Designing a minibinder against a Pseudomonas antitoxin

The target is the antitoxin subunit of a Pseudomonas toxin-antitoxin system, or possibly one domain of it.

Target sequence: MSAKKKIEPTDGAHTKVDRVGTAKSRNAEAALALLKNNQPAVALTDTPRATHMVAILLHGDVSDDRMEIYRAVRNGFPLQSVIDMIEHSDVYKRYGVLSRIVGASDRTLARRLKSPEEVLTSEQSTRALYYAEVLEKATDVLGSRELAEQWMVKPARGLDGEMPIDLISNSVGYELVTDFLTRIEYGVY

The binder is a 64-residue minibinder that meets the target with two helices.

Starting design: MEEEIEELRKIVHIMMKILIPYIKSQKESLSEEEREILYEIFFFLMDLWFDLDDILKEIKKEKQ

Modelled complex:
């Protein structure tokens, strides 16, 4: 009968797990501290909604009601809300997403920026919502905002070589991009 | 033939599903270079998955 079924793994593997395990240990320790500390979690609760792109557009909690989102788009977002949303993404700033949403030349956009409290049209607000929702879905599916933003500007074979950021300014492109992410998430067919 | 391509596509999807939570859990442990390599691997897997999916769609249309 072979008795060597549990020859010790190399001590180096356990030590290497300790470096990675130290990261795991720190994550577990941080999680326990959050659970034990009664009020740093309160501060975190006050902050997280500000980073959700759709919440920035709505000035509130996204999870409540899809009819609320519909009404907000119908009424139009203030231009300031769209500016605020874009300021949360270096890629959206760099790739001119504001002008794509407004559908205007740089000169016309500069004029609109003098009155950022004015609301956008329903069509412009829909485009703003598309950009916000795609980045949030990509962040969720791809695991990080950094990877999601890199993906937004990477030509994708699943999109016929187009970059996602170039497609999402209309409903057909929005559907193509969200379907892409859903297929990656679930691995359908 | 169809079954082998479907198995490959499932394997590629599994690789992506393993890589995502690994990157998330190791965010601070990975060097910038290591993260970039993993991102490039992930993008390669995404492209491969869609190529395999296209092949499967062509095969399934022919069986109709």
């Amino acid at each position: 009968m072979s008795a060597k079924k549990k020859i010790e793994p190399t001590d180096g593997a356990h030590t290497k797990v300790d470096r990675v395990g130290t990261a795991k240990s720190r994550n577990a320790e941080a999680a326990l501290a959050l659970l034990k500390n009664n009020q740093p979690a309160v501060a975190l609760t006050d902050t997280p909604r500000a980073t959700h792109m759709v919440a920035i557009l709505l000035h509130g909690d996204v999870s409540d009601d899809r009819m609320e989102i519909y009404r907000a788009v119908r009424n139009g977002f203030p231009l300031q809300s769209v500016i605020d949303m874009i300021e949360h993404s270096d890629v959206y700033k760099r790739y001119g997403v504001l002008s794509r949403i407004v559908g205007a030349s740089d000169r016309t956009l500069a004029r609109r920026l003098k009155s950022p409290e004015e609301v956008l049209t329903s069509e412009q607000s829909t485009r703003a919502l598309y950009y916000a929702e795609v980045l949030e879905k990509a962040t969720d599916v791809l695991g990080s905002r950094e990877l999601a933003e890199q993906w937004m500007v990477k030509p994708a074979r699943g999109l016929d070589g187009e970059m996602p950021i170039d497609l999402i300014s209309n409903s057909v492109g929005y559907e193509l991009v969200t379907d892409f992410l859903t297929r990656i998430e679930y691995g359908v067919y | 033939m169809e079954e082998e391509i479907e198995e490959l596509r499932k394997i590629v999807h599994i690789m992506m599903k393993i890589l995502i939570p690994y990157i998330k859990s190791q965010k601070e442990s990975l060097s910038e270079e290591e993260r970039e390599i993993l991102y490039e691997i992930f993008f390669f897997l995404m492209d491969l998955w869609f190529d395999l999916d296209d092949i499967l769609k062509e095969i399934k249309k022919e069986k109709q």

The site lies mainly toward the target's C-terminus. It includes hydrophobic helix residues such as Leu142, Leu147, Trp151, Phe180 and Ile184, the charged Glu146, Lys154, Arg157 and Arg183, and a tail from Gly187 to Tyr189. All structures and outcomes here are computed, and none has been tested experimentally. Each trial edits the incumbent, the best design so far, and is compared with it.

Trial 1 makes the edits Met16→Lys and Leu56→Gln. The binder's Met16, in helix 1, rests on the target's Ile184, while Leu56, in helix 2, has no stable target contact. True or false: the pair weakens predicted binding.

Prediction: True, and by a lot. No reliable bound structure emerges, and the incumbent stays. A charge beside the hydrophobic Ile184 may be costly, though losing Leu56 could also unsettle the binder's fold.

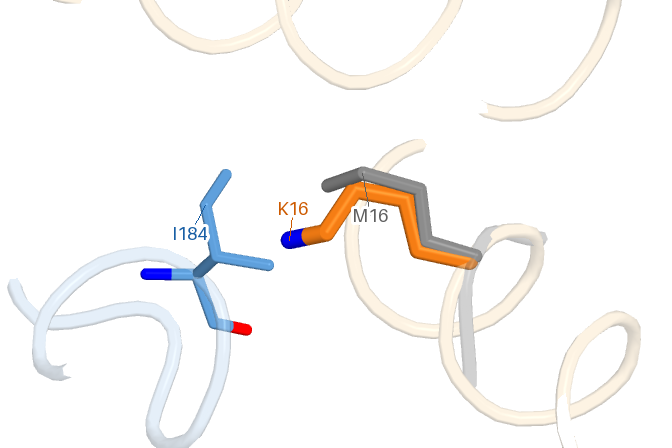
Met16→Lys near the target's Ile184, with the variant overlaid on the earlier pose; in close-ups the old side chain is gray, the new one orange and target residues blue. Dashes in these pictures mark polar contacts in a single prediction; the discussion ignores those that don't recur across predictions.

Trial 2 tries Phe43→Met and Phe50→Tyr, both in helix 2. Phe43 lies against the target's Leu147, Gln150, Trp151 and Lys154, and Phe50 against its Gly158, Phe180, Arg183 and Ile184. If only gains in predicted binding are worth keeping, does this pair qualify?

Prediction: It doesn't; binding drops steeply, and the binder cannot be placed with confidence. Methionine may fill the first patch less well than a flat ring, or tyrosine's hydroxyl may suit the second poorly.

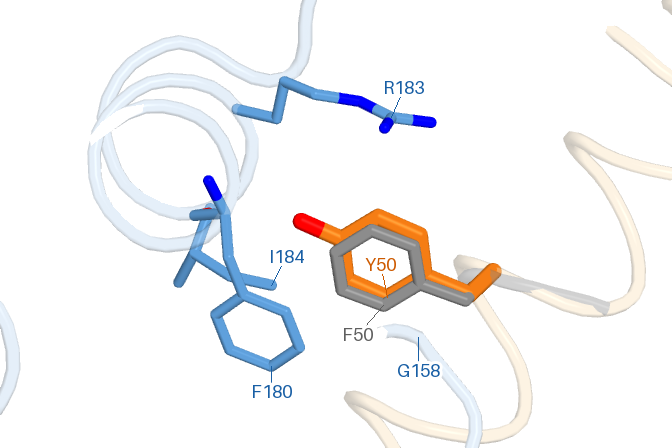
Phe50→Tyr with the target's Gly158, Phe180, Arg183 and Ile184, the variant overlaid on the earlier pose.

Trial 3 is Trp49→Phe in helix 2, where the tryptophan touches the target's Arg183, Gly187 and Val188. In what direction, if any, does predicted binding move?

Prediction: Upward. Phe49 settles against the target's Ile184 and Gly187, suggesting that a smaller aromatic ring fits better where the helix runs into the tail. This variant becomes the incumbent.

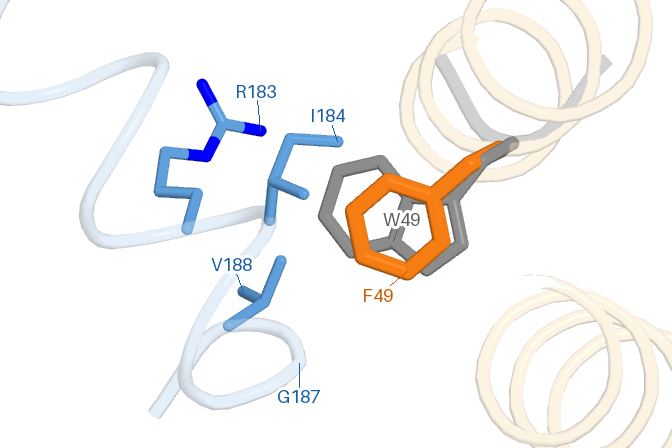
Trp49→Phe with the target's Arg183, Ile184, Gly187 and Val188, the old binder overlaid on the new pose.

Trial 4 is Phe50→Gly, removing the ring that meets the target's Gly158, Phe180, Arg183 and Ile184. Does it cost anything in predicted binding?

Prediction: Yes, binding is lost. Gly50 keeps no lasting contact, and the binder shifts, bringing its Met46 against the target's Leu142. The edit probably leaves a hydrophobic patch uncovered, and glycine also tends to destabilize helices. It is not kept.

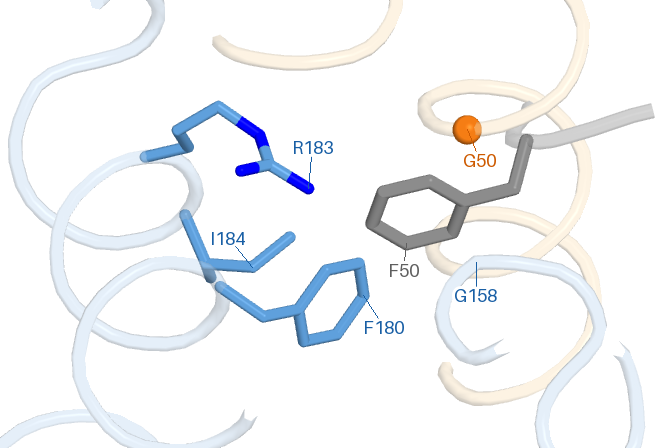
Phe50→Gly with the target's Gly158, Phe180, Arg183 and Ile184.

Trial 5 combines Phe49→Ile and Asp51→Met in helix 2. Phe49 touches the target's Ile184 and Gly187, and Asp51 forms a salt bridge with its Arg157. For predicted binding, is this a help, a hindrance or neither?

Prediction: A hindrance, so the incumbent stands. The binder moves, and Ile49 meets the target's Tyr189 instead. Met51 still touches Arg157, but the salt bridge passes to the binder's Asp54. Losing either the ring or the original charge pair could be responsible.

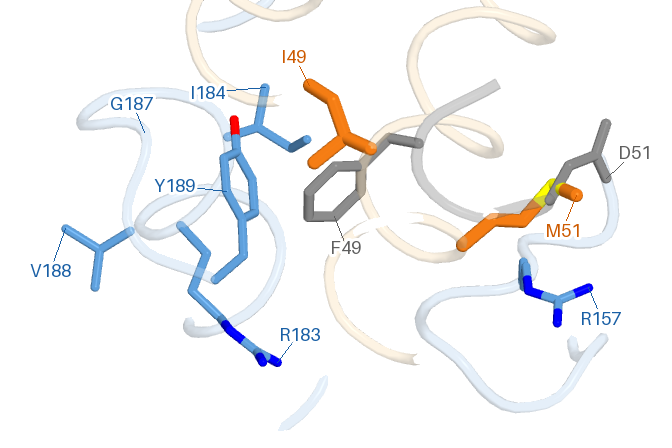
Phe49→Ile and Asp51→Met with the target's Arg157, Arg183, Ile184 and Gly187 to Tyr189.

Trial 6 pairs Ile18→Val with Phe43→Gln. Ile18, in helix 1, has no regular partner on the target, while Phe43 covers the target's Leu147, Gln150, Trp151 and Lys154. True or false: predicted binding weakens.

Prediction: True, it becomes much weaker, with no dependable complex, and the pair is dropped. Polar glutamine seems a poor match for leucine and tryptophan, although an effect of Val18 cannot be excluded.

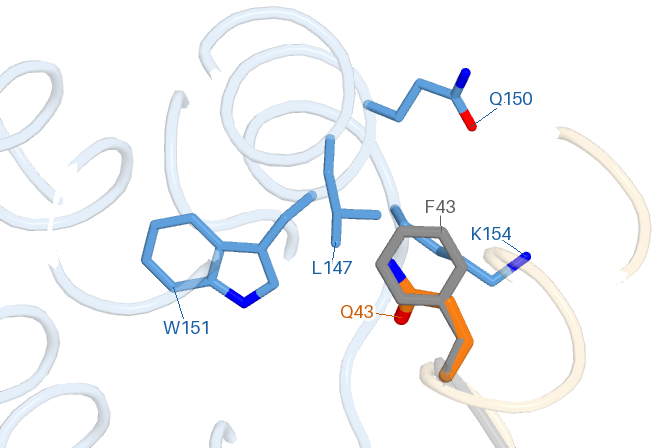
Phe43→Gln with the target's Leu147, Gln150, Trp151 and Lys154, the variant overlaid on the earlier pose.

Trial 7 makes Glu40→Asp and Met46→Phe in helix 2. Glu40 forms a salt bridge with the target's Lys154, and Met46 touches its Trp151 and Phe180. Does the pair qualify as a predicted improvement?

Prediction: It doesn't; binding falls sharply, and the binder's placement becomes uncertain. A rigid ring at 46 may crowd the target's aromatics, or the shorter aspartate may struggle to reach Lys154.

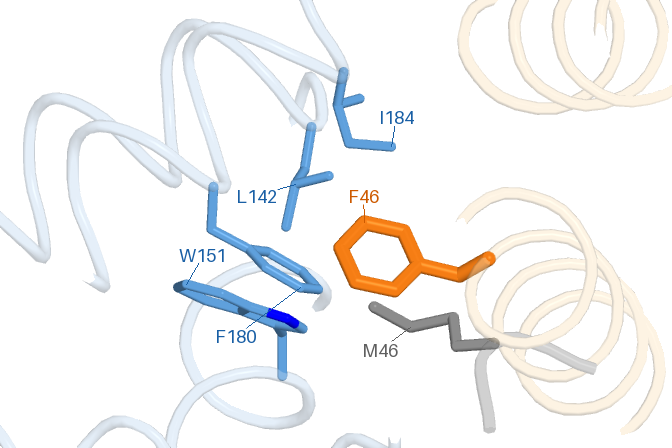
Met46→Phe with the target's Leu142, Trp151, Phe180 and Ile184.

Trial 8 brings Leu38→Asn and Phe50→Met, again in helix 2. Leu38 makes no consistent target contact, and Phe50 sits on the target's Gly158, Phe180, Arg183 and Ile184. Which way, if any, does predicted binding go?

Prediction: It stays about level, and the incumbent remains. Asn38 also lacks a steady partner, while Met50 keeps Phe180, Arg183 and Ile184, so a sizable nonpolar side chain can apparently stand in for the ring. The binder shifts, and among other changes its Lys27 and Asp54 gain salt bridges to the target's Glu146 and Arg183, which may offset some loss.

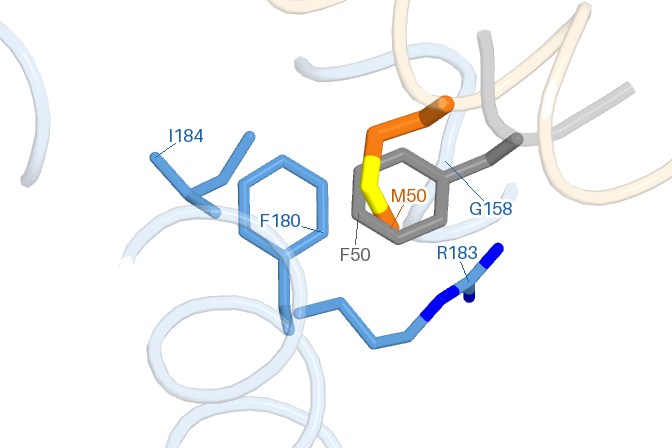
Phe50→Met with the target's Gly158, Phe180, Arg183 and Ile184.

Trial 9 tries Phe50→His and Asp51→Gln, replacing the ring on the target's Phe180 and Ile184 patch and the acid paired with its Arg157. Is there a cost in predicted binding?

Prediction: Yes, a large one, and neither edit is kept. In a shifted pose, His50 touches Gly158, Phe180 and Ile184 and hydrogen-bonds to Arg183, while Gln51 touches Arg157 without a salt bridge. The new hydrogen bond probably cannot repay a more polar ring and a missing charge pair.

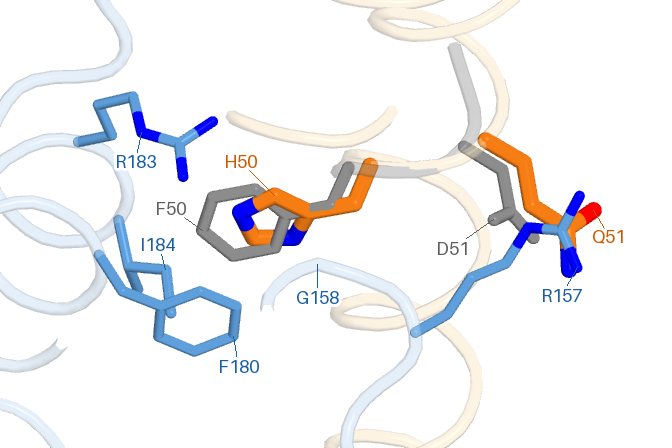
Phe50→His and Asp51→Gln with the target's Arg157, Gly158, Phe180, Arg183 and Ile184, the old binder overlaid on the new pose.

Trial 10 is Tyr39→Lys with Met46→Leu, both in helix 2. Tyr39 hydrogen-bonds to the target's Glu146 and lies along Glu146, Leu147 and Gln150, while Met46 meets its Trp151 and Phe180. What is the verdict on predicted binding: help, hindrance or neither?

Prediction: A severe hindrance. Lys39 forms a salt bridge with Glu146 but leaves Leu147 and Gln150, and Leu46 touches Ile184 instead of the aromatics. The binder repositions, with its His13 losing the target's Tyr186 and Gly187 and its Met16 losing Ile184. Reduced packing at 39 or an awkward branched shape at 46 could explain the result.

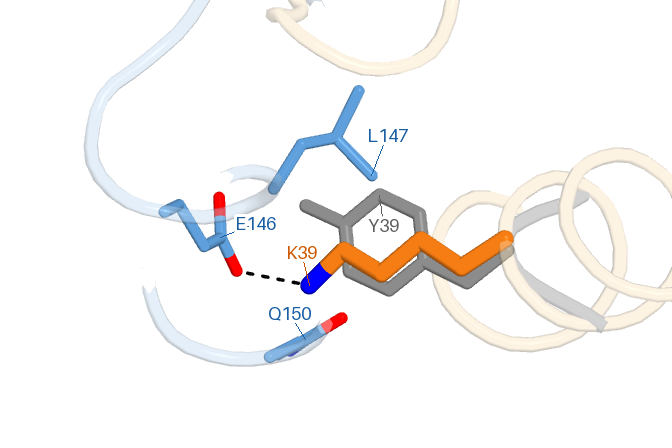
Tyr39→Lys with the target's Glu146, Leu147 and Gln150, the old binder overlaid on the new pose.

Trial 11 is Glu36→Lys in helix 2, where the glutamate sits near the target's similarly charged Glu146. True or false: the edit weakens predicted binding.

Prediction: False; binding barely shifts, and the incumbent stays. Lys36 finds no stable partner. The repulsion it removes was probably mild, perhaps because water screens it.

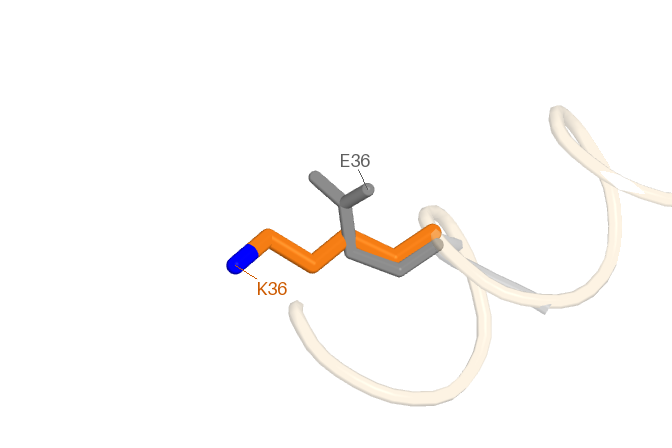
Glu36→Lys, the old binder overlaid on the new pose, with no target residue close enough to draw.

Trial 12 makes Pro21→Ala and Ser25→Ala in helix 1, where neither residue holds a steady target contact. Does the pair earn a place by improving predicted binding?

Prediction: It does; binding goes up, and this is the new incumbent. Neither alanine gains a lasting contact, and the binder's Asp47 loses its hydrogen bond to the backbone of the target's Arg157, so contacts don't explain the gain. Alanine favors helices more than proline or serine does, so helix 1 may be steadier.

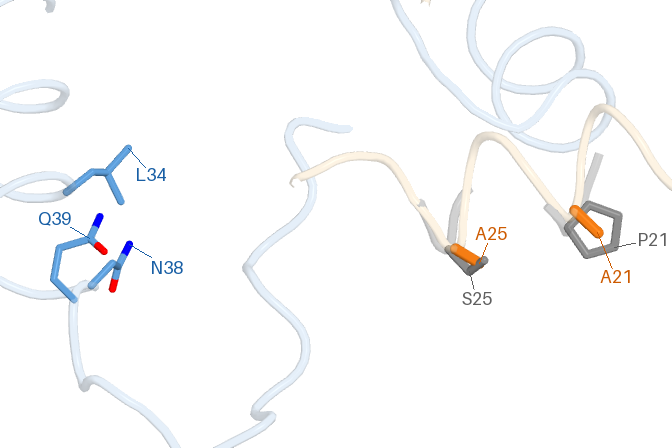
Pro21→Ala and Ser25→Ala with the target's Leu34, Asn38 and Gln39.

Trial 13 combines Arg9→His and Phe43→Ser. Arg9, in helix 1, hydrogen-bonds to the backbone of the target's Gly187, and Phe43 rests on its Leu147, Gln150, Trp151 and Lys154. Where does predicted binding head?

Prediction: Far downward, and both edits are discarded. The pose changes, His9 has no steady contact, and Ser43 retains only Lys154. Uncovering Leu147 and Trp151 is a likely cause, though the lost backbone bond may contribute.

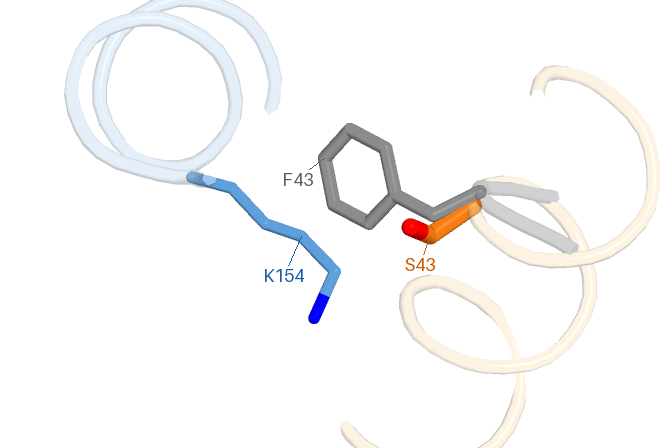
Phe43→Ser with the target's Lys154, the old binder overlaid on the new pose.

Trial 14 is Tyr39→Met. In this incumbent, Tyr39 hydrogen-bonds to the target's Ser144 and Glu146 and lies against Glu146, Leu147 and Gln150. Does the edit cost any predicted binding?

Prediction: No real cost; binding holds, and the incumbent is retained. The binder shifts, and Met39 keeps the same packing partners without the hydrogen bonds. Covering this surface seems to matter more than the hydroxyl, which fits the earlier lysine variant.

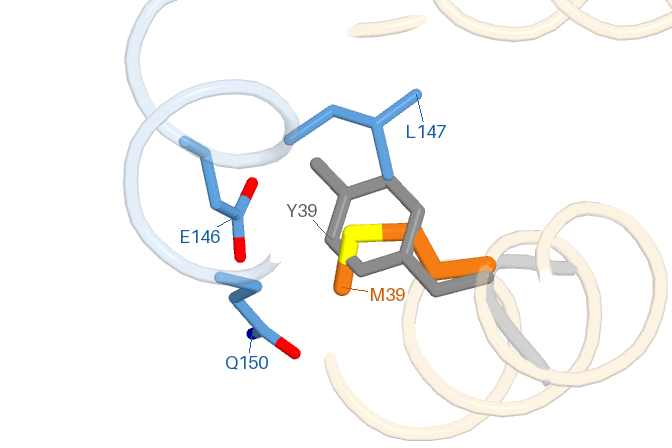
Tyr39→Met with the target's Glu146, Leu147 and Gln150, the old binder overlaid on the new pose.

Trial 15 pairs Ile20→Leu in helix 1 with Met46→Ser in helix 2. Ile20 touches the target's Leu142, and Met46 now meets its Trp151, Phe180 and Ile184. Is this a predicted help, a hindrance or neither?

Prediction: A help, and both edits enter the incumbent. Leu20 stays on Leu142, Ser46 only grazes Phe180 and Ile184, and the binder's Asp47 regains its bond to the Arg157 backbone. Less bulk at 46 may let the helix seat better, consistent with the phenylalanine and leucine variants, but Leu20 could equally supply the gain.

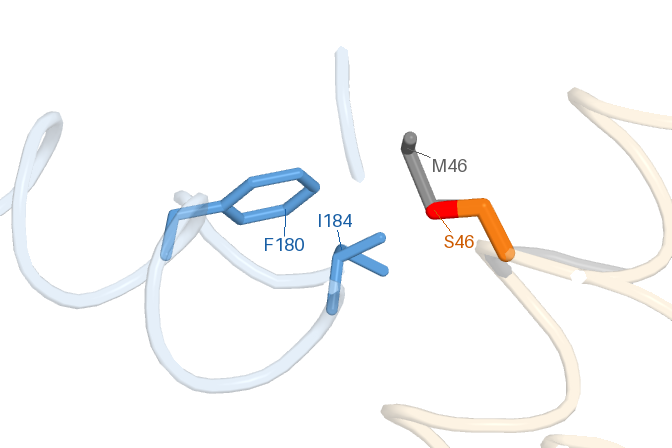
Met46→Ser with the target's Phe180 and Ile184, the old binder overlaid on the new pose.

Trial 16 makes Lys17→Arg and Leu20→Trp in helix 1. Lys17 hydrogen-bonds to the backbone of the target's Glu185, and Leu20 sits on its Leu142. True or false: predicted binding weakens.

Prediction: True, it becomes far weaker, with no trustworthy bound arrangement. Tryptophan may be too large for a spot that accepts isoleucine and leucine, though Arg17 could share the blame.

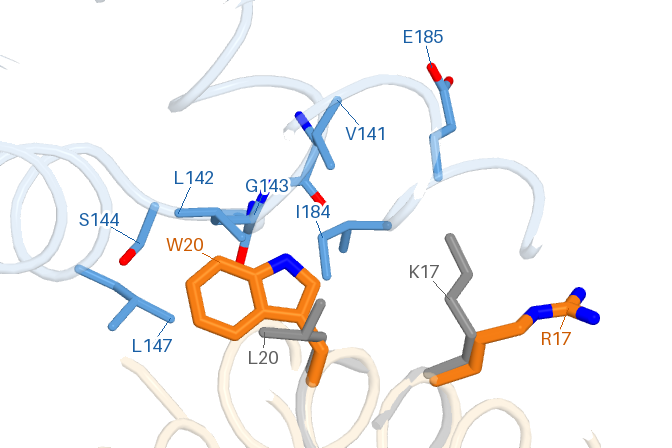
Lys17→Arg and Leu20→Trp with the target's Val141 to Ser144, Leu147, Ile184 and Glu185, the variant overlaid on the earlier pose.

The best design overall comes from trial 15 and carries Ile20→Leu, Pro21→Ala, Ser25→Ala, Met46→Ser and Trp49→Phe. It is predicted to bind far better than the start, with a confidently modelled interface.

Final design: MEEEIEELRKIVHIMMKILLAYIKAQKESLSEEEREILYEIFFFLSDLFFDLDDILKEIKKEKQ

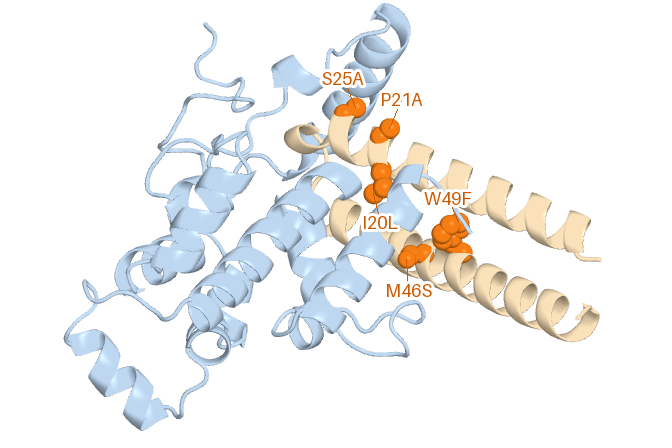
The final complex, with the target pale blue, the binder pale orange and side chains that differ from the start as orange spheres.

What does this target want from a binder? The predictions favor a hydrophobic core on helix 2, with Phe43 over the target's Leu147 and Trp151 and Phe50 over its Phe180 and Ile184. Every variant replacing Phe43 fares much worse, though each carries a second edit. Methionine appears tolerable at 50 and can replace Tyr39, while phenylalanine is preferred to tryptophan at 49. On helix 1, the favored design places Met16 on the target's Ile184 and Leu20 on its Leu142. It also has helix-friendly alanines at 21 and 25 and a small serine at 46, all supported only by paired edits.

Around that core, the best model keeps salt bridges from the binder's Arg35, Glu40, Asp51 and Asp53 to the target's Glu146, Lys154, Arg157 and Arg183, respectively. The binder's Arg9, His13, Lys17 and Asp47 hydrogen-bond to the target's backbone, though none of these polar residues is tested alone. The predictions argue against glycine at 50 and, more tentatively, against polar residues at 16, 43 or 50, lysine at 39, large rings at 20 or 46, and giving up the acid at 51.